# Redesigning a minibinder for a Burkholderia protein

Our target was a DNA-binding domain-containing protein from an unclassified Burkholderia.

Target sequence: MDDTLLAAELDLPAIQHWMQAATTHPGGLGAGLAQARALHGAGIERVIATAAGVDPRARLAVYADGYWMRLIACLEAEFPALLRLLGPSLFRFFARAYLARHPSRSPTLHTLGAEFPAFLLRSQRRMANGPRPAMQSFALALATL

Starting minibinder: MSEKARRLLRKLAKSFRKNIEENKDDLVEYFAKKGGIEDDPEAKKKLKELMPEIVEMVNELLEYFAEDGDDDDLEFFLN

Predicted starting complex, target first:
């Protein structure tokens, strides 16, 4: 039995679940595609048509980026003080790193940023060989704002 | 760490330093209000003197995340 026959049998709900697994994986599109293949027995070539000569992976990446940009905007709205301190570029870099390492535990957005301040503080401590008390106190204060 | 990641880090560090330099007084006023010390010039002066330490902390965080960053993900943030 060859994998092509299994992929050809995907119904619409399976295609939708395949798309969700591929595009929302916190480890990025490559990890998402691997998970989608593992769950549904289908690679991207069986699900996404190569229309208009555009690479299917590139098309899917645009969709996945839209999802992640919406999550980042939610974090920006939740942490305006930190956004003001860091500026948008650096905030988005840290937000992306946080989201990649904290897979959603809920299908809603109401708990999205609950661990963002603690994530930043823990990441700083891993880099430093000793504590920086003034900076740790400031980072903790920012996390409570 | 790839050369793409190093270029991203330099861009982010430069952008952050520019944000601090251009907005330092506004940032001090903003955080002084949040911390309830807006009418305390000595406390505000100490807050302003912390800015170089904040820059150093952010640079250390950037180095940490660059070690764990995916080159494709890093290209997303500034292009």
């Amino acid at each position: 039995m060859d994998d092509t026959l299994l992929a050809a049998e995907l119904d619409l709900p399976a295609i939708q679940h395949w798309m969700q697994a591929a595009t929302t994986h916190p480890g990025g599109l490559g990890a998402g595609l691997a998970q989608a293949r593992a769950l549904h027995g289908a690679g991207i070539e069986r699900v996404i048509a190569t229309a208009a000569g555009v690479d299917p992976r590139a098309r899917l990446a645009v969709y996945a980026d839209g999802y992640w940009m919406r999550l980042i905007a939610c974090l920006e709205a939740e942490f305006p003080a930190l956004l003001r301190l860091l500026g948008p570029s650096l905030f988005r870099f840290f937000a992306r790193a946080y989201l990649a390492r904290h897979p959603s535990r809920s299908p809603t957005l109401h708990t999205l940023g609950a661990e963002f301040p603690a994530f930043l503080l823990r990441s700083q401590r891993r880099m430093a060989n000793g504590p920086r008390p003034a900076m740790q106190s400031f980072a903790l204060a920012l996390a409570t704002l | 760490m790839s050369e793409k990641a190093r270029r991203l880090l330099r861009k982010l560090a430069k952008s952050f330093r520019k944000n601090i330099e251009e907005n330092k007084d506004d940032l001090v006023e903003y955080f002084a209000k949040k911390g309830g010390i807006e009418d305390d010039p000595e406390a505000k002066k100490k807050l302003k003197e912390l800015m170089p330490e904040i820059v150093e902390m952010v640079n250390e965080l950037l180095e940490y995340f660059a070690e764990d960053g995916d080159d494709d993900d890093l290209e997303f943030f500034l292009n």

Every structure and binding change here came from a model's prediction of each variant's interface, not from measurement.

## Step 1

We began with three binder changes: phenylalanine 16 to valine, leucine 27 to glutamine and phenylalanine 65 to tyrosine. The predicted effect was strongly negative. In helix 1, Phe16 had rested on the target's Leu86 and Leu90, and Leu27 on its Arg84. In helix 2, Phe65 had sat among target Phe93, Phe94, Ala97 and Phe119. The variant could not be placed reliably, perhaps because smaller or more polar side chains suited this largely oily surface poorly.

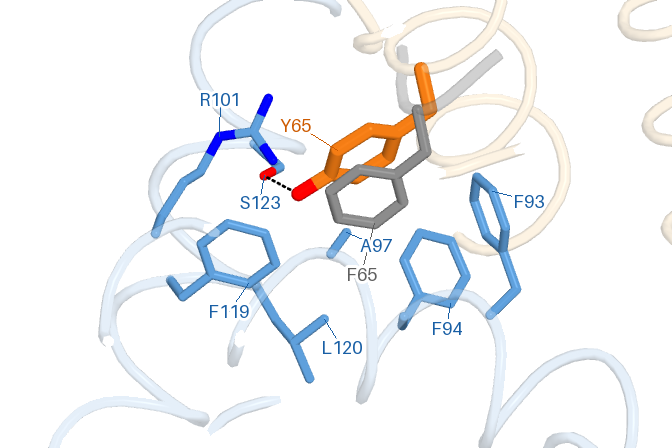
Phenylalanine 65 to tyrosine, with the old side chain gray, the new one orange, and target residues including Phe93, Phe94 and Phe119 blue. Dashes in these pictures mark polar contacts in a single prediction; a bond that most other predictions lack is treated as absent in the text.

## Step 2

Next, in the binder's second helix, came glutamate 60 to proline, glutamate 63 to lysine and tyrosine 64 to phenylalanine. Together they had a positive predicted effect. Position 60 gave up a salt bridge to target Arg132 and only grazed Met127, while position 63 lost its faint touch on that methionine. Phe64 stayed against Met127 but, lacking the hydroxyl, lost the hydrogen bond to target Arg126.

Why would losing contacts help? Gains elsewhere may have compensated: binder Lys34 reached target Ala81, Phe65 reached target Arg101, and Asp72 formed a salt bridge with target Arg57. This became our template, the best design so far and the basis for further changes.

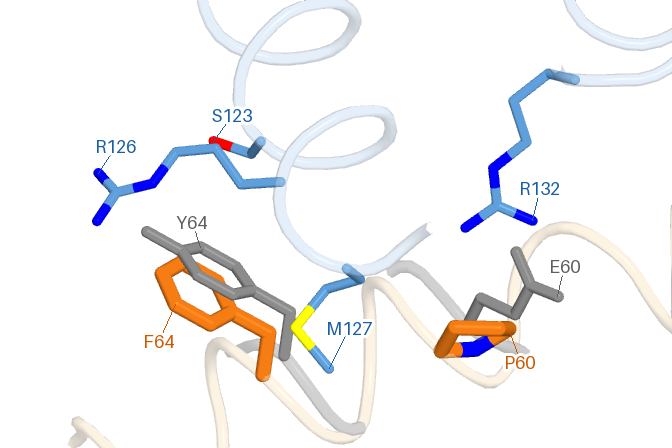
Tyrosine 64 to phenylalanine and glutamate 60 to proline, beside target Arg126, Met127 and Arg132.

## Step 3

For binder leucine 62 to alanine, alone, the predicted effect was sharply negative. Leu62 had reached from helix 2 to target Leu90 and Phe93, and without it no dependable binding arrangement emerged. A lone methyl group probably left a hydrophobic gap in this template.

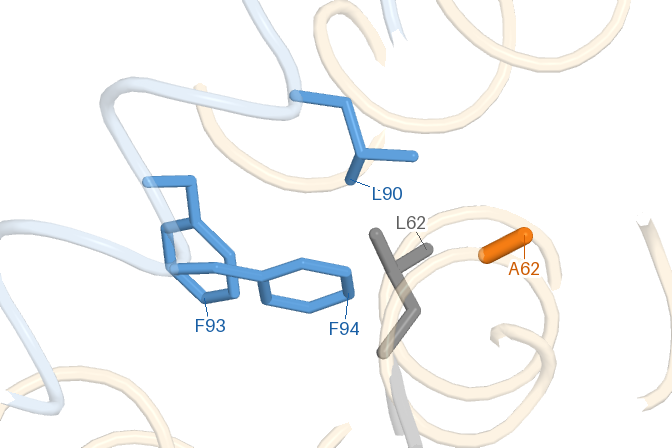
Leucine 62 to alanine, overlaid on the template's pose, near target Leu90, Phe93 and Phe94.

## Step 4

What about phenylalanine 16 to methionine, leucine 47 to methionine and leucine 50 to isoleucine? The prediction was strongly negative. Binder Phe16 had covered target Leu86 and Leu90, Leu50 had touched target Met135, and Leu47 had had no stable partner. All three stayed hydrophobic, yet the binder's placement became uncertain, suggesting that shape mattered too.

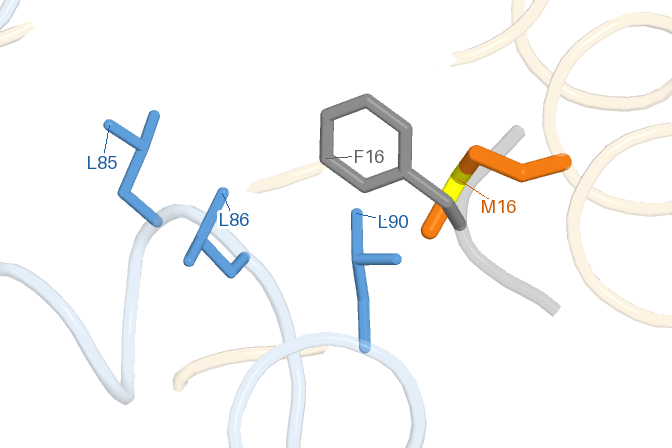
Phenylalanine 16 to methionine, beside target Leu85, Leu86 and Leu90.

## Step 5

Leucine 12 to phenylalanine, asparagine 19 to phenylalanine and phenylalanine 77 to methionine had a large negative predicted effect. Binder Leu12 had lain against target Ser89, Leu90 and Phe93, and Phe77, in helix 3, against target Arg92, Phe93 and Arg96. Binder Asn19 had hydrogen-bonded to the target backbone at Arg84 and Leu85, which a phenyl ring cannot do. No reliable complex emerged, and any of the three could have been responsible.

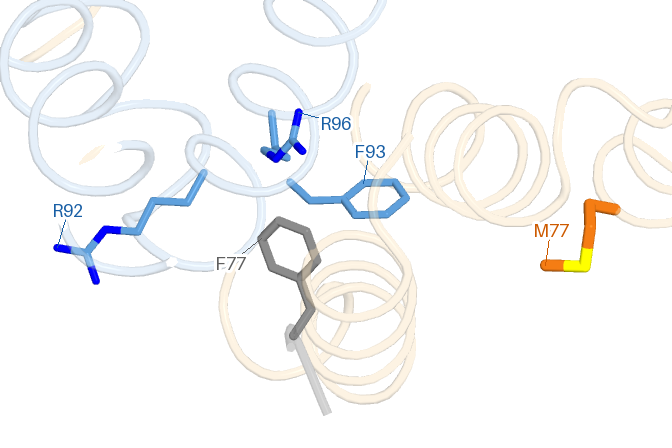
Phenylalanine 77 to methionine, overlaid on the template's pose, near target Arg92, Phe93 and Arg96.

## Step 6

Then came leucine 50 to tyrosine, in the binder's second helix. Its predicted effect was strongly negative. The leucine had nestled against target Met135, whereas the variant found no convincing fit. Plausibly, a rigid ring tipped with a hydroxyl was too bulky or too polar there.

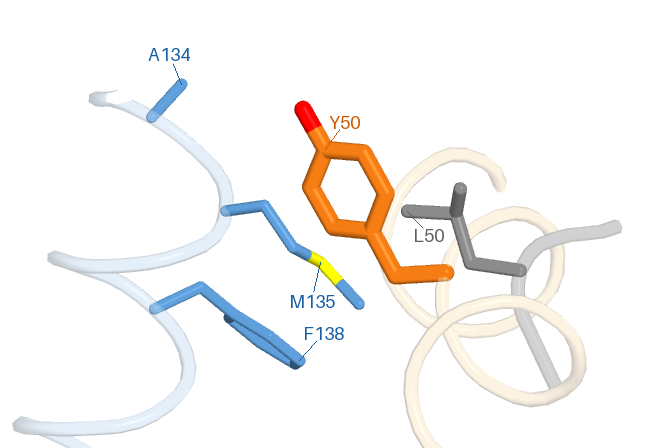
Leucine 50 to tyrosine, beside target Ala134, Met135 and Phe138.

## Step 7

This step combined leucine 8 to phenylalanine, leucine 62 to phenylalanine and phenylalanine 65 to leucine, and the prediction came out heavily negative. All three binder residues had converged on target Phe93, but their replacements could not be positioned with confidence. Large and medium side chains apparently could not simply trade places around that ring.

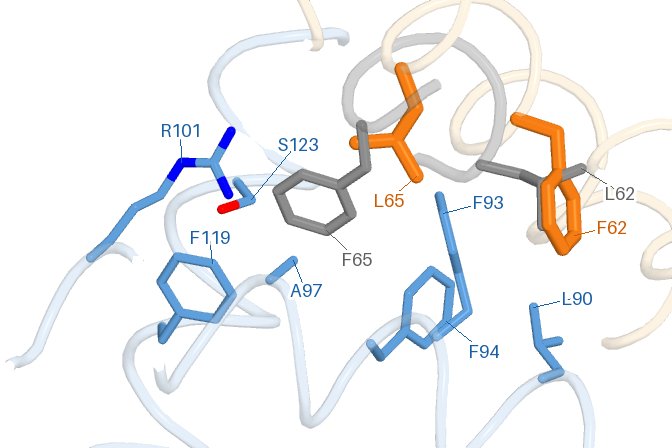
Phenylalanine 65 to leucine and leucine 62 to phenylalanine, overlaid on the template's pose, near target Phe93 and Phe94.

## Step 8

Within the binder's second helix, we saw methionine 57 to isoleucine, valine 58 to isoleucine and phenylalanine 65 to methionine. The predicted effect was negative. Ile57 kept target Met135 but lost Gln136, and Ile58 exchanged target Phe94 for Leu90 and Phe138. Met65 held target Phe94 and Phe119 while letting go of Phe93, Ala97, Arg101 and Ser123. Losing the ring's broad coverage was a plausible cause, though not tested separately.

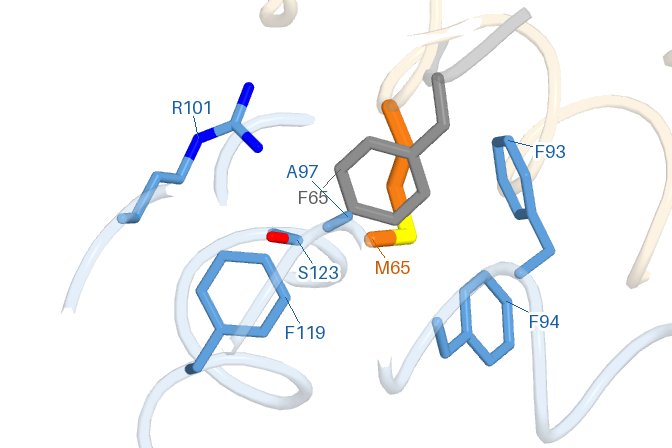
Phenylalanine 65 to methionine, beside target Phe93, Phe94 and Phe119.

## Step 9

Binder methionine 57 to phenylalanine, by itself, gave a positive predicted effect. The methionine had touched target Met135 and Gln136. The ring spread across target Gln124, Pro131, Met135 and Ala139, and a backbone hydrogen bond to Gln124 appeared. Farther away, binder Leu74 met target Phe93. A broad, rigid side chain seemed to fill the site better than a flexible one, and Phe57 joined the template.

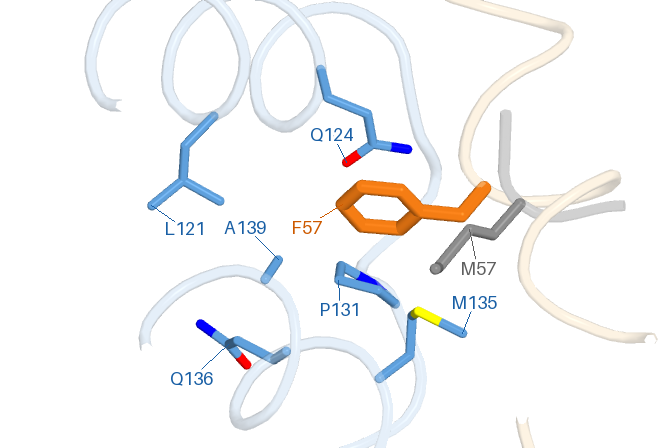
Methionine 57 to phenylalanine, beside target Gln124, Pro131, Met135 and Ala139.

## Step 10

With phenylalanine 16 to histidine, valine 58 to isoleucine and leucine 62 to alanine, the predicted effect was roughly neutral. Binder His16 still covered target Leu86 and Leu90, while Ala62 lost target Leu90 and Phe93, keeping only Phe94.

You'll remember how costly that alanine was in step 3. Here its neighbors may have filled in: binder Ile58 extended beyond target Phe94 to Leu86 and Leu90, and binder Ala66 picked up target Phe93. The template stayed as it was.

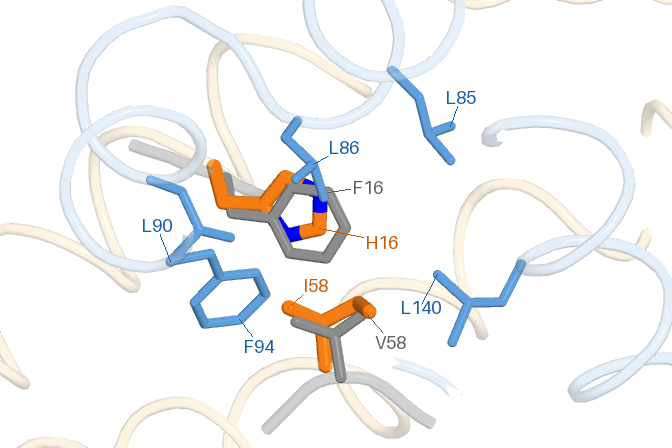
Valine 58 to isoleucine and phenylalanine 16 to histidine, beside target Leu86, Leu90 and Phe94.

## Step 11

Isoleucine 54 to tyrosine arrived with phenylalanine 57 to methionine and leucine 62 to valine. A strongly negative prediction followed. Binder Ile54 had sat against target Leu85, Met135 and Phe138, where tyrosine may have been crowded. The other changes removed the favorable ring at 57 and shortened the side chain facing target Phe93. Where the variant would sit was unclear.

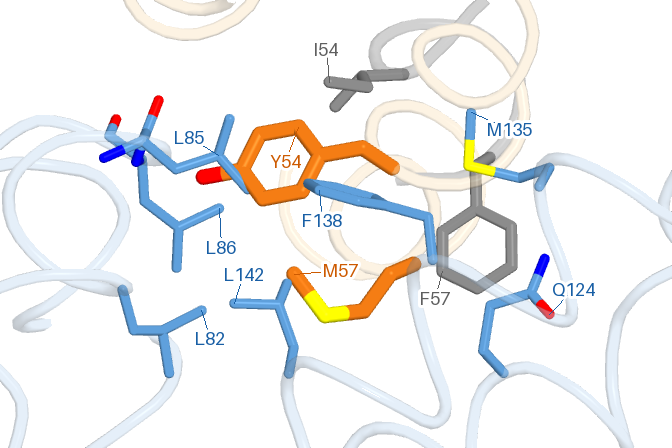
Phenylalanine 57 to methionine and isoleucine 54 to tyrosine, overlaid on the template's pose, near target Leu85, Met135 and Phe138.

## Step 12

Glutamate 22 to aspartate, phenylalanine 57 to glutamate and phenylalanine 77 to methionine were predicted to have a severely negative effect. Binder Glu22 had made no lasting contact, so suspicion fell on the lost rings, which had covered target Met135 and Phe93 respectively. Burying a charge at 57 would likely be costly, but there was no trustworthy structure to check.

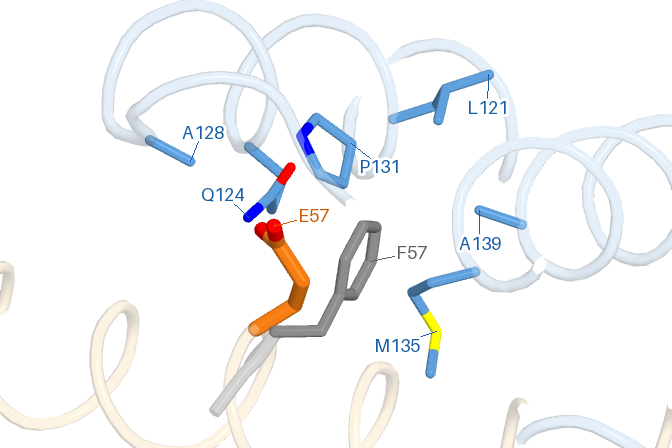
Phenylalanine 57 to glutamate, overlaid on the template's pose, near target Gln124, Met135 and Ala139.

## Step 13

For phenylalanine 16 to tyrosine, leucine 61 to glutamate and leucine 62 to arginine, the predicted effect was strongly negative. Between them, these binder residues had covered a hydrophobic stretch including target Leu86, Leu90, Phe93, Phe94 and Leu120. Charged groups shed water reluctantly, which might explain why no clear binding mode remained.

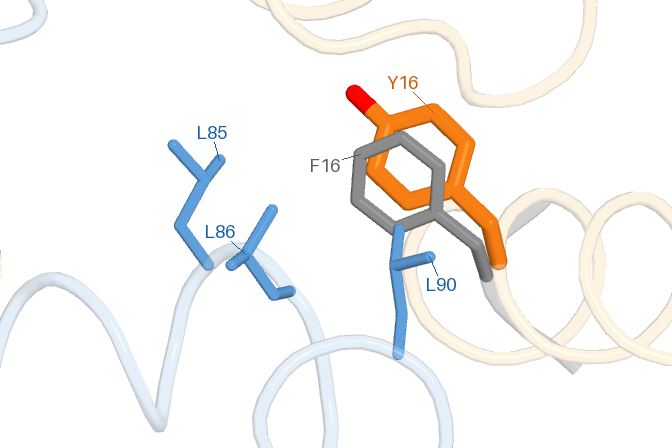
Phenylalanine 16 to tyrosine, beside target Leu85, Leu86 and Leu90.

## Step 14

And valine 58 to isoleucine, glycine 69 to alanine and asparagine 79 to glutamine? Their predicted effect was positive. Binder Ile58 leaned on target Phe94 as valine had, and position 79 remained without a steady partner. Binder Ala69, in a loop, and Ala66 both gained target Phe93, although Leu74 lost it and binder Ile54 lost target Phe138. The added methyl at 69 may have helped enclose Phe93, but no change was isolated. All three entered the template.

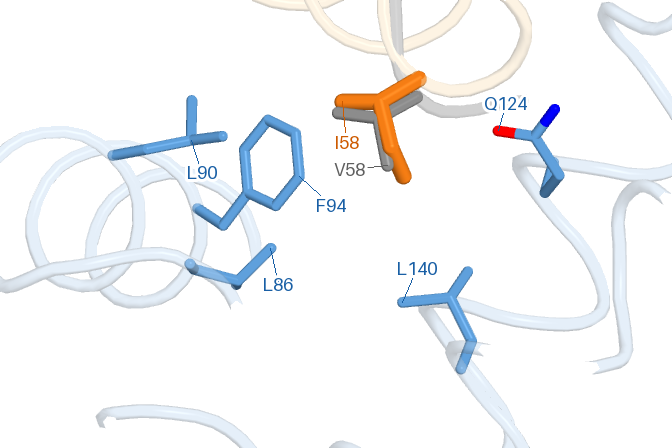
Valine 58 to isoleucine, beside target Leu86, Leu90 and Phe94.

## Step 15

Leucine 12 to isoleucine, leucine 50 to phenylalanine and phenylalanine 65 to asparagine produced a large negative predicted effect. Binder Leu12 had touched target Leu90 and Phe93, Leu50 target Met135 and Phe138, and Phe65 the target's cluster of phenylalanines. The variant's position was unresolved. A ring at 50 may again have fitted poorly, and a small amide at 65 probably could not replace aromatic packing.

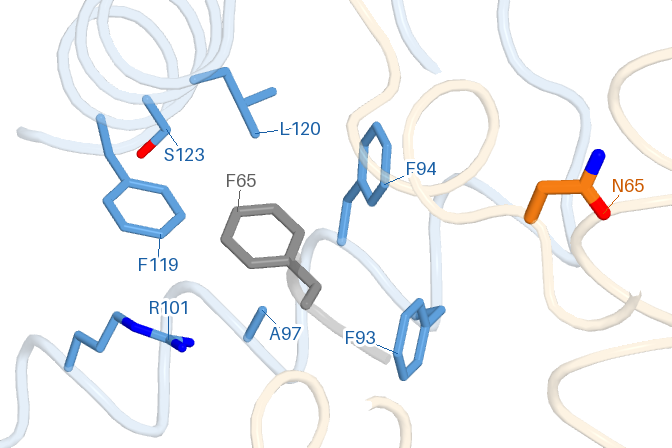
Phenylalanine 65 to asparagine, overlaid on the template's pose, near target Phe93, Phe94 and Phe119.

## Step 16

In the binder's third helix, phenylalanine 76 to tyrosine had a negative predicted effect. Both rings lay against target Asp65 and Met69, so the contacts did not explain the cost of the hydroxyl.

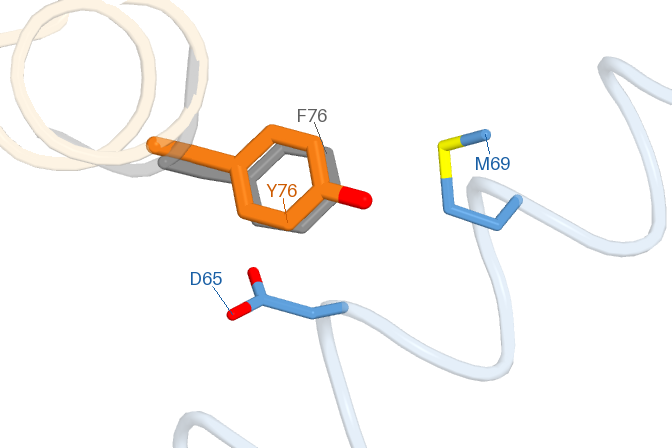
Phenylalanine 76 to tyrosine, beside target Asp65 and Met69.

## Step 17

Here we had leucine 8 to asparagine, phenylalanine 57 to methionine and phenylalanine 77 to histidine. The predicted effect was strongly negative. Binder Asn8 lost the leucine's hold on target Phe93, and binder Ala66 and Ala69 left that ring too. His77 kept its predecessor's partners. Where Phe57 had touched target Met135 and Gln136, Met57 met Leu85, Gln136 and Leu140, with a backbone hydrogen bond to Gln124. Thinner packing around Phe93 and the missing ring at 57 could both have contributed.

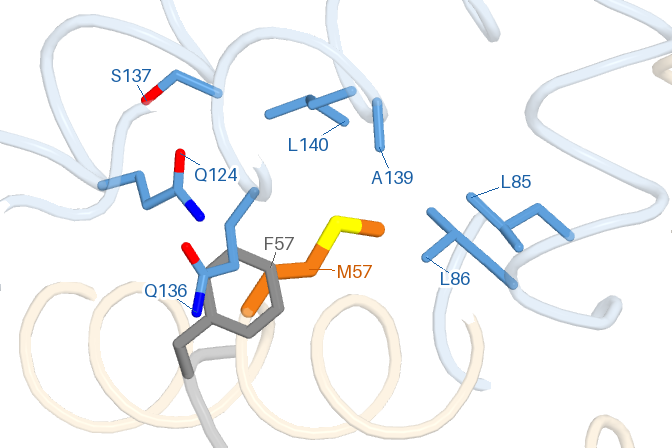
Phenylalanine 57 to methionine, beside target Leu85, Gln124, Gln136 and Leu140.

## What this target wanted

The best design came from step 14, and its predicted binding was far better than the starting design's. It carried Phe57, Ile58, Pro60, Lys63, Phe64, Ala69 and Gln79.

Final sequence: MSEKARRLLRKLAKSFRKNIEENKDDLVEYFAKKGGIEDDPEAKKKLKELMPEIVEFINPLLKFFAEDADDDDLEFFLQ

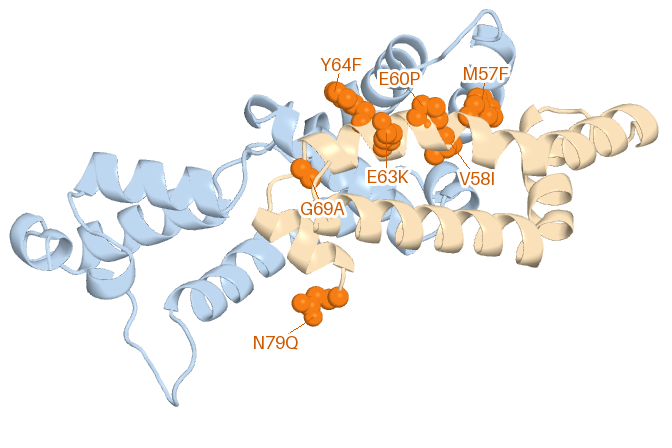
The whole final complex, with the target pale blue, the binder pale orange and side chains that differ from the start as orange spheres.

So, what did the predictions favor? Above all, they favored a closely fitted hydrophobic face around target Leu90, Phe93 and Phe94. The binder supplied leucines at 8, 12, 61 and 62, phenylalanines at 16, 65 and 77, isoleucine at 58, and small alanines at 66 and 69. Beside target Met135, single changes favored phenylalanine over methionine at binder position 57, and leucine over tyrosine at 50.

Polar contacts framed that face in the final model. Binder Asn19 bonded to the target backbone, while binder Glu53, Asp68, Asp72 and Asp73 paired with target Arg132, Arg101, Arg57 and Arg96, respectively.

The predictions disfavored tyrosine at binder position 76, and shrinking Leu62 without nearby compensation. From grouped changes, and so less certainly, they also argued against losing the ring at 65, adding rings at 12, 54 or 62, and putting charges at 57, 61 or 62.